# Substitutions in a minibinder against anaerobic ribonucleoside-triphosphate reductase activating protein

The target is anaerobic ribonucleoside-triphosphate reductase activating protein from the Terrabacteria group.

Target sequence: MGEQIRITVHGDTDFVDKSSLAQTDPAKVKKRRERKSKRVRAPKNPRPQEWLAKDLSQGYIADYKPFNFVDGEGVRCSLYVSGCLFACPGCYNKVAQQFKYGHPYSKELEDQIVADIGQSFCQGLTLLGGEPFLNTQVCLSLIDRLRKEYGSSKDIWSWTGYTWDELQKESADKLEMLSKIDILVDGRFLEPLKDLTLQFRGSSNQRIIDVQASLKAGKVVLWKNLVR

Starting binder: GRLIITVIVWVDKAEVKDREELKREMRRKLREGLRPVRRIIRMFLVRNGHSKRDLSDPAYFNAQIKKFEFEVKEDEEGVEVKVTVEVEVN

Predicted complex (target, then binder):
């Protein structure tokens, strides 16, 4: 009895090409040429350590989504933190840029997240929403509990508007958080570079970084399962 | 419209040495099975009027999923995990 992964699709399926049910083949992904916009508005670029979570974070979360598969690989629990100063043009999540949007992070919510991630089918935690690295107190509280409860058996993904090189020059709390995660999707969303074919990214400047391999190598090592 | 996707994975106990390896293989197969599902749902949502810009935001994409449910069945030969994903548009 060999390996079986079966996918069945019901309902309105006339849009489905049978080849789209297979794993994405890199040769089938159309290359998208970068197109310069005539009216490019840019995200804010902070100086090193200009934005500190201790000064900015209000401990609010915009949302918690138990068990999804769209915020990283596998089945994930996603914590959407509140607060971001990058002001990326085209950011869909504008309300989550406010540091007091949503609800305060609580011990009860943290307990729920830890329990949910413990489910045998759950691969790990995803941190996103506003800017996780401007909410390091919340993120580190949760990360530290997950590492204590599950060690490395559950992974941790985080999005950030910072780049890897920028994070290397950041405050101790951000560096601590970076050292404790597995996958970093770095870089600001740049609408002129928008590409809907990218895995887990909105624009082609963003990278999917294997954090632990990169720290060990002293240079950026991209995620091994990256196809495009 | 309405789209229902079922992913079924099977882990053979004869192919793993212990409970921890069984769980790791379960997660691996779920990861692989769910990878094309995101693309299928995206195509469905675009054809039903959702903008490609909005769908590039994971939080917006996630909000379109009405059900994401798991059923785990285990016997002496292995473990079956059935995942049901439902998306509905008006």
């Amino acid at each position: 009895m060999g390996e079986q992964i079966r996918i069945t699709v019901h309902g309105d399926t006339d849009f489905v090409d049978k080849s789209s049910l297979a794993q994405t083949d890199p040769a089938k992904v159309k290359k998208r040429r970068e197109r310069k916009s005539k009216r490019v508005r840019a995200p804010k670029n902070p100086r090193p350590q200009e934005w500190l979570a201790k000064d900015l974070s209000q401990g609010y979360i915009a949302d918690y989504k138990p068990f999804n598969f769209v915020d990283g690989e596998g089945v994930r629990c996603s914590l959407y933190v509140s607060g971001c100063l990058f002001a990326c043009p085209g950011c869909y999540n504008k309300v989550a840029q406010q540091f007091k949007y949503g609800h305060p992070y609580s011990k009860e919510l943290e307990d729920q997240i830890v329990a949910d991630i413990g489910q045998s089918f759950c691969q790990g935690l995803t941190l996103l929403g506003g800017e996780p690295f401007l909410n390091t107190q919340v993120c580190l509280s949760l990360i530290d509990r997950l590492r204590k409860e599950y060690g490395s058996s559950k992974d941790i993904w985080s999005w950030t508007g910072y780049t890897w090189d920028e994070l290397q020059k950041e405050s101790a709390d951000k560096l601590e958080m970076l050292s404790k995660i597995d996958i970093l999707v770095d870089g600001r969303f740049l609408e002129p570079l928008k590409d809907l074919t990218l895995q887990f990214r909105g624009s082609s400047n963003q990278r999917i970084i294997d954090v632990q391999a990169s720290l060990k190598a002293g240079k950026v090592v991209l995620w091994k399962n990256l196809v495009r | 419209g309405r789209l229902i996707i079922t992913v079924i994975v099977w882990v053979d106990k004869a192919e793993v040495k212990d409970r921890e390896e069984l769980k790791r293989e379960m997660r691996r197969k779920l990861r692989e099975g769910l990878r094309p599902v995101r693309r299928i749902i995206r195509m469905f949502l675009v054809r039903n009027g959702h903008s490609k810009r909005d769908l590039s935001d994971p939080a917006y994409f996630n909000a379109q999923i009405k059900k994401f449910e798991f059923e785990v069945k285990e016997d002496e030969e292995g473990v079956e995990v059935k995942v049901t994903v439902e998306v509905e548009v008006n």

All structures and binding outcomes here are computed predictions, not assay measurements.

## The paired strand and the flanking helices

The first mutant changes binder valine 7 to leucine, on the strand that pairs with the target, where valine touches target Ile7. Predicted affinity increases, making this the best design so far. Leucine keeps that contact and binder Val37 now joins it, so the longer side chain probably tightens a hydrophobic cluster.

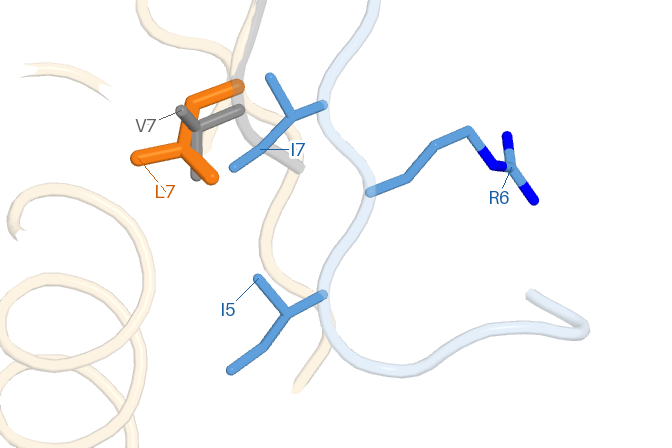
Valine 7 (gray) to leucine (orange), with target Ile5, Arg6 and Ile7 in blue. Dashes in these pictures mark polar contacts in a single prediction; only those that persist from model to model count as bonds in the text.

With Leu7 retained, the next mutant combines lysine 29 to tyrosine and proline 58 to aspartate. In the first helix, Lys29 hydrogen-bonds to target Gln4 and touches Ile5; in the third, Pro58 meets target Asp71, Leu128 and Trp159. The modelled interaction gets weaker. The binder shifts, Tyr29 lacks the hydrogen bond, and Asp58 touches target Val70 instead. Either substitution could be responsible.

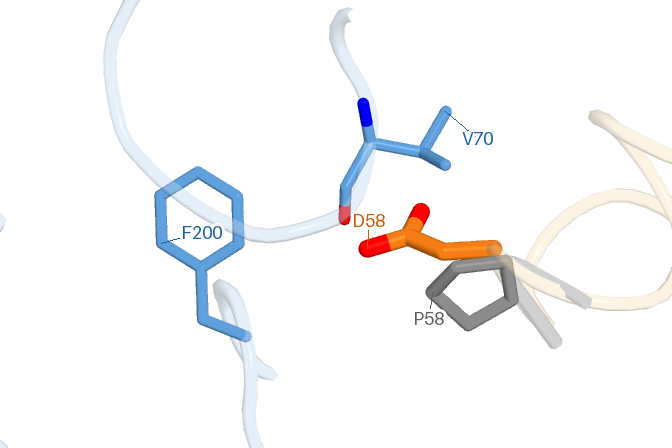
Proline 58 to aspartate near target Val70 and Phe200, with the earlier binder overlaid on the new pose.

Alanine 59 to glycine removes a methyl group resting against target Tyr80. This is predicted to be tolerated, though it is not kept. Glycine only grazes the ring, suggesting that the methyl contributes little.

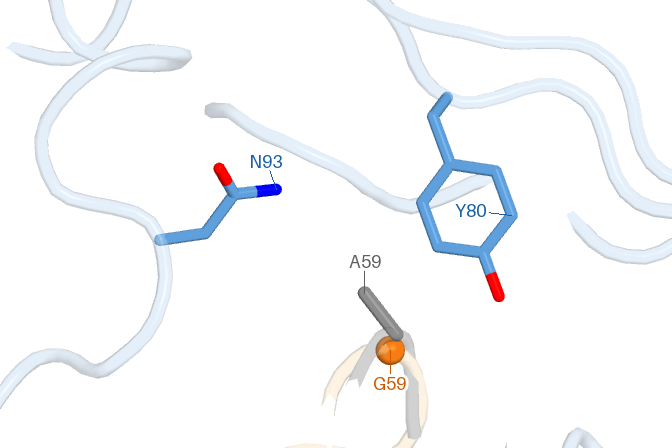
Alanine 59 to glycine, with target Tyr80 and Asn93.

Further along the third helix, asparagine 62 to tryptophan replaces a residue lying against target Asn68 and Val70. The mutant is expected to be a weaker binder. Tryptophan finds no stable partner, and the binder moves, losing contacts at target Ser120 and Phe121. The indole is probably too bulky here.

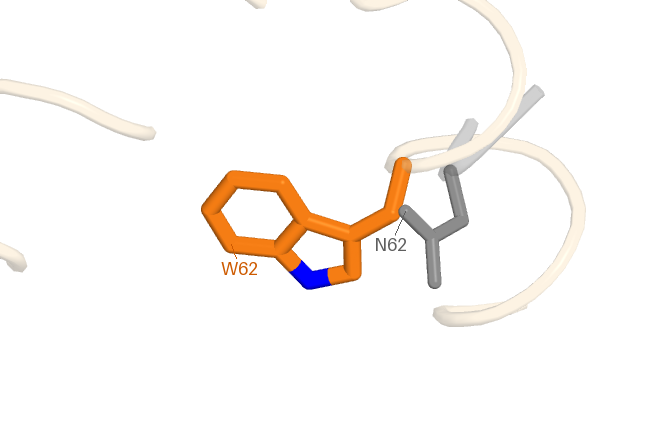
Asparagine 62 to tryptophan, with the earlier binder overlaid on the new pose.

## Along the target's N-terminal segment

Lysine 29 to arginine revisits the binder position beside target Gln4 and Ile5. Predicted affinity is essentially unchanged, and lysine stays. Arginine touches both residues without the hydrogen bond, while binder Glu15 gains one to Gln4, perhaps compensating.

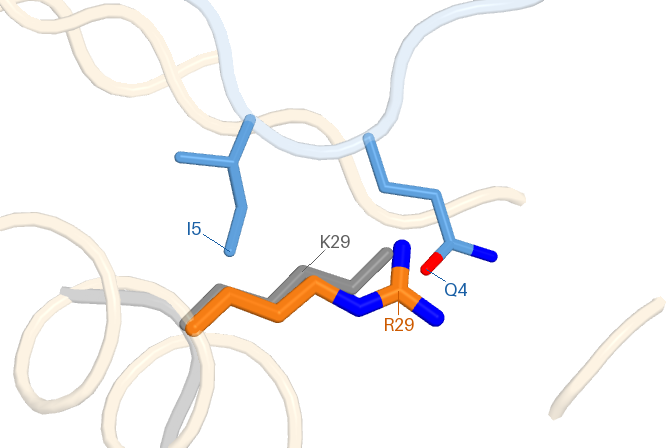
Lysine 29 to arginine, with target Gln4 and Ile5.

Phenylalanine 44 to valine removes a first-helix ring that contacts target Asp12 and Phe15. The modelled interaction stays about as strong, and phenylalanine is retained. Valine merely brushes target Thr13, so the ring seems dispensable, or contacts gained elsewhere offset its loss.

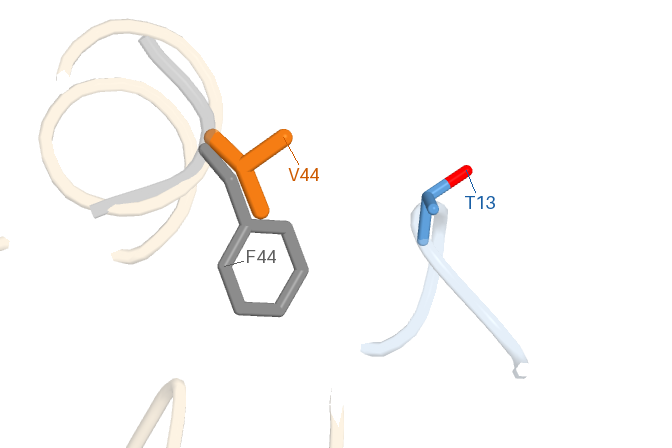
Phenylalanine 44 to valine near target Thr13, with the earlier binder overlaid on the new pose.

At the end of the paired strand, tryptophan 10 to tyrosine alters a residue that touches target Met1 and shares a backbone hydrogen bond with Gln4. Predicted affinity decreases sharply. The binder can no longer be placed reliably. Tyrosine could make the same backbone bond, so the indole may support the strand's packing, but the contacts do not explain so large a loss.

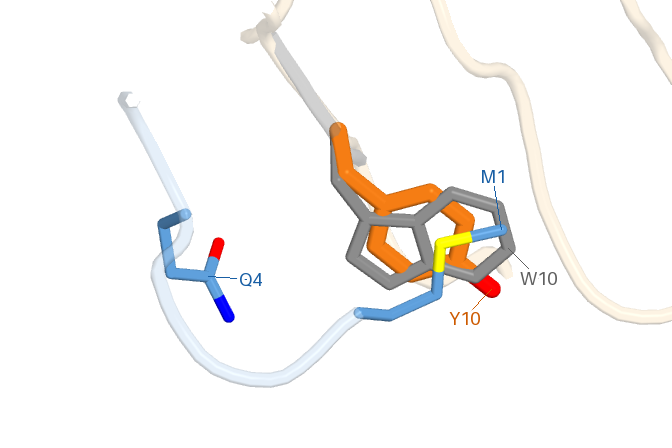
Tryptophan 10 to tyrosine near target Met1 and Gln4, with the mutant overlaid on the earlier pose.

Glutamate 32 to aspartate shortens a first-helix side chain that only skims target Ile5 and Thr24. Affinity is expected to hold steady, and glutamate stays. Aspartate is similarly peripheral, which probably explains the indifference.

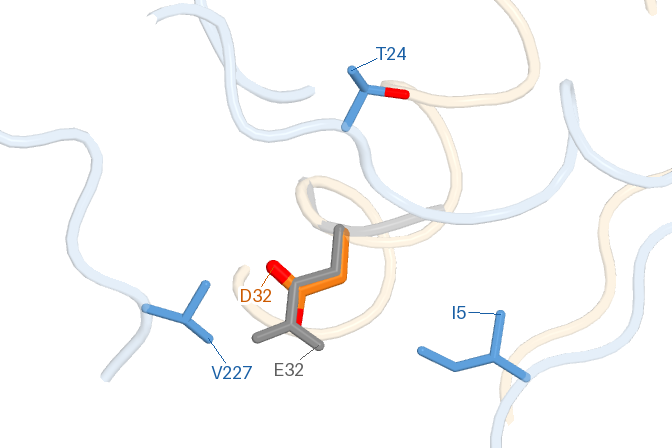
Glutamate 32 to aspartate, with target Ile5, Thr24 and Val227.

## The target's Phe69 and Phe121 surface and its rim

Leucine 34 to arginine puts a charge where the first helix meets target Phe69 and Gly74. The substitution is predicted to be severely damaging. Arginine makes no lasting contact, and the binder shifts, separating its Met26 from target Ser120 and Phe121. This hydrophobic site probably cannot accommodate a long, charged side chain.

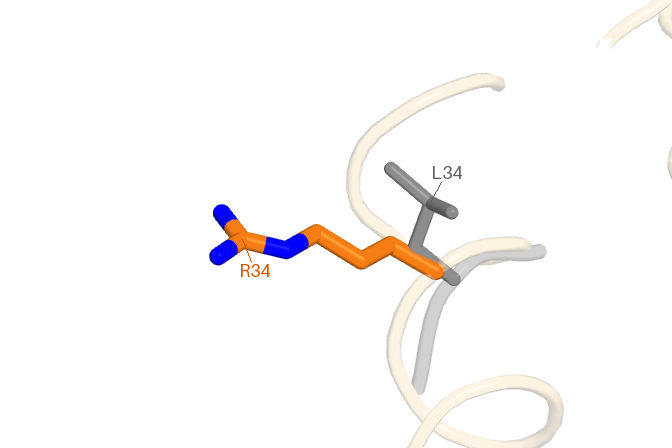
Leucine 34 to arginine, with the earlier binder overlaid on the new pose.

On the binder's second strand, phenylalanine 70 to valine trims a residue touching target Phe67, Val75 and Phe121. Predicted affinity increases greatly, and this becomes the best design so far. Valine retains only the Phe121 contact, while binder Arg27 and Arg31 settle against target Gln123, and binder Ile65 against target Phe69. The ring may have crowded the interface, keeping its neighbours from seating well.

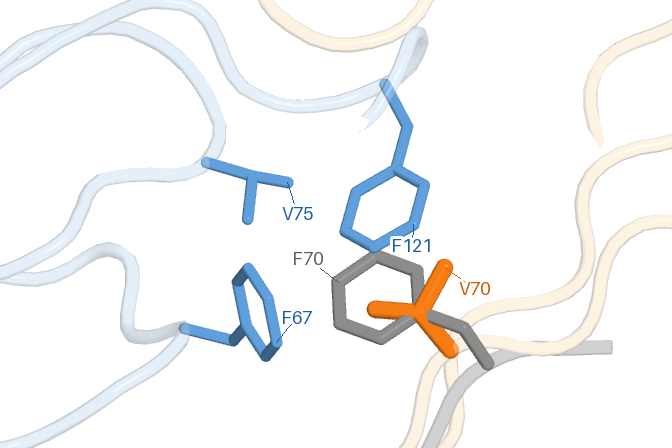
Phenylalanine 70 to valine, with target Phe67, Val75 and Phe121.

On that background, serine 56 to asparagine enlarges a second-helix residue just within reach of target Arg201 and Gly202. It is predicted to be neutral and is not adopted. Asparagine rests against Gly202, apparently too small a gain to matter.

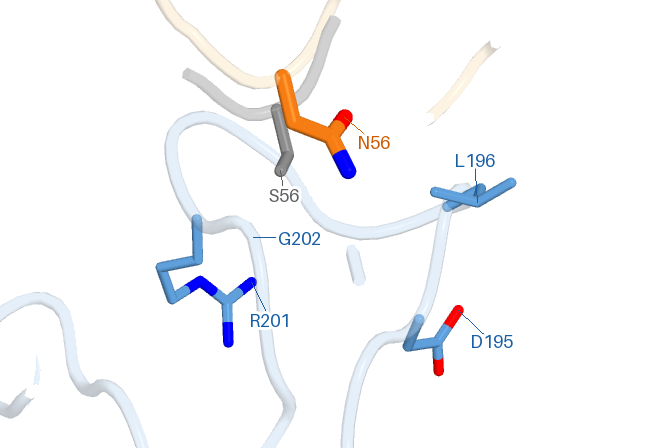
Serine 56 to asparagine, with target Asp195, Leu196, Arg201 and Gly202.

Leucine 34 to glycine deletes a side chain that now contacts target Phe69, Gly74 and Val75. The modelled interaction gets much weaker, and no dependable binding pose emerges. Glycine probably leaves a cavity and loosens the helix. Together with the arginine mutant, this suggests a need for nonpolar bulk here.

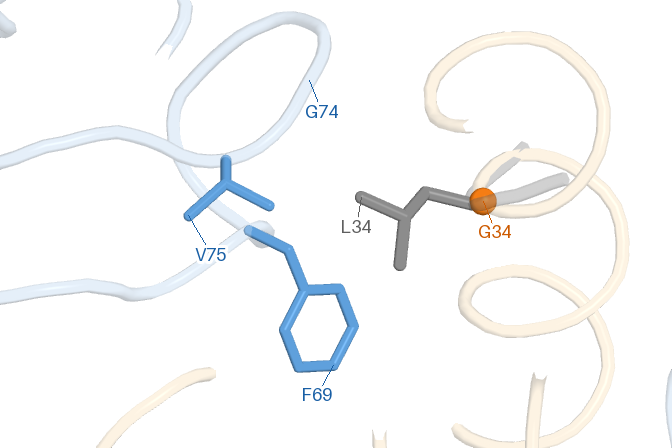
Leucine 34 to glycine near target Phe69, Gly74 and Val75, with the mutant overlaid on the earlier pose.

Another mutant pairs arginine 27 to leucine with valine 70 to isoleucine. Binder Arg27, in the first helix, hydrogen-bonds to the backbone of target Ser120 and lies along Phe121, Cys122 and Gln123, near Lys154; binder Val70 touches target Phe121. The pair is expected to reduce affinity. Leu27 keeps the packing but loses the hydrogen bond, while Ile70 also reaches target Val75. The lost bond or renewed crowding could outweigh any relief of charge repulsion, but the effects cannot be separated.

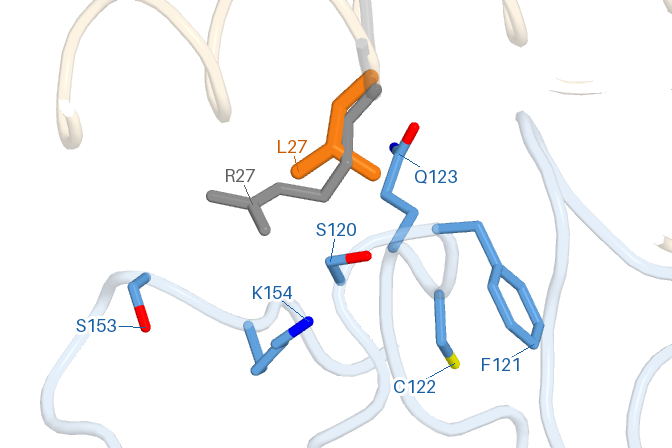
Arginine 27 to leucine, with target Ser120, Phe121, Cys122, Gln123 and Lys154.

Lysine 23 to glutamate and isoleucine 41 to valine come together in the first helix, where the original residues touch target Ser120 and Phe69, respectively. The mutant is expected to be a stronger binder, and both substitutions carry forward. Each keeps its partner, so the contacts do not explain the gain. Glutamate might offset the helix's many positive charges, or valine might fit more easily; neither is tested alone.

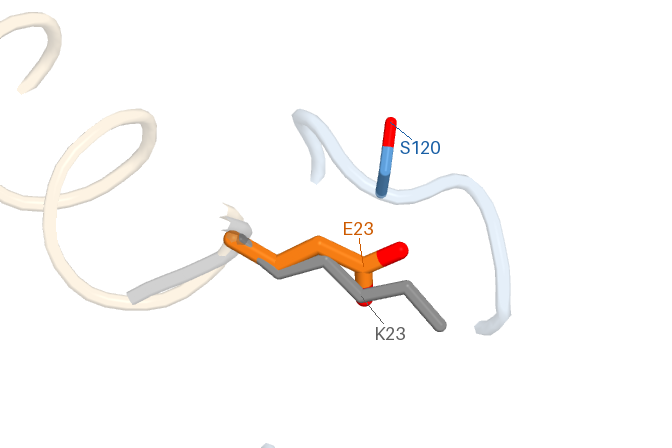
Lysine 23 to glutamate, with target Ser120.

Lysine 52 to leucine removes a second-helix charge beside target Leu196. Predicted affinity hardly moves, so lysine stays. Leucine makes the same contact, suggesting that lysine's aliphatic stem already suffices.

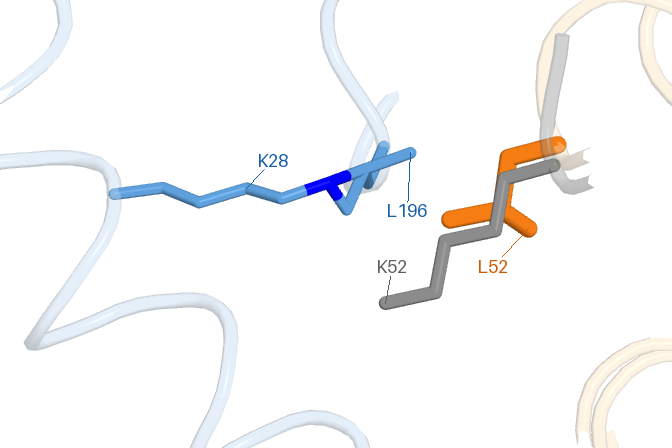
Lysine 52 to leucine, with target Lys28 and Leu196.

## The whole interface

The best design overall carries Leu7, Glu23, Val41 and Val70, and is expected to be a far stronger binder than the starting design.

Final binder: GRLIITLIVWVDKAEVKDREELEREMRRKLREGLRPVRRIVRMFLVRNGHSKRDLSDPAYFNAQIKKFEVEVKEDEEGVEVKVTVEVEVN

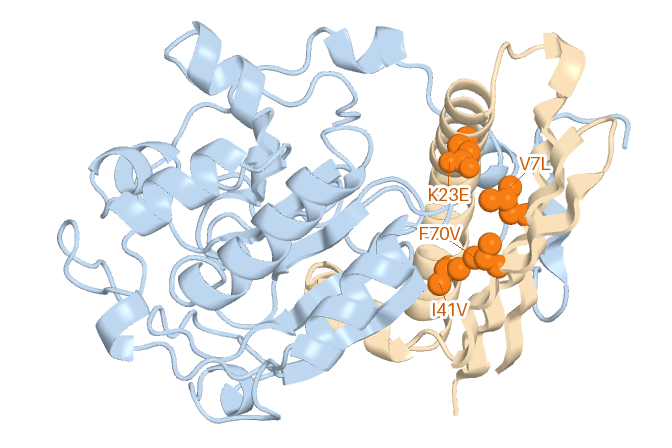
The final complex, with the target pale blue, the binder pale orange and the substituted side chains as orange spheres.

The predictions favor a binder that pairs its first strand with the target's N-terminal strand and covers target Phe69 and Phe121 with well-fitted hydrophobic side chains. On the binder, that means leucine at 7 and 34, tryptophan at 10 and a compact valine at 70. Glu23 with Val41 is favored as a pair, while the case for keeping Arg27 and Pro58 rests on double mutants. Positions 29, 32, 44, 52, 56 and 59 each tolerate the single substitution tried. The changes predicted to be worth avoiding are arginine or glycine at 34, tyrosine at 10, and a large aromatic ring at 62 or 70.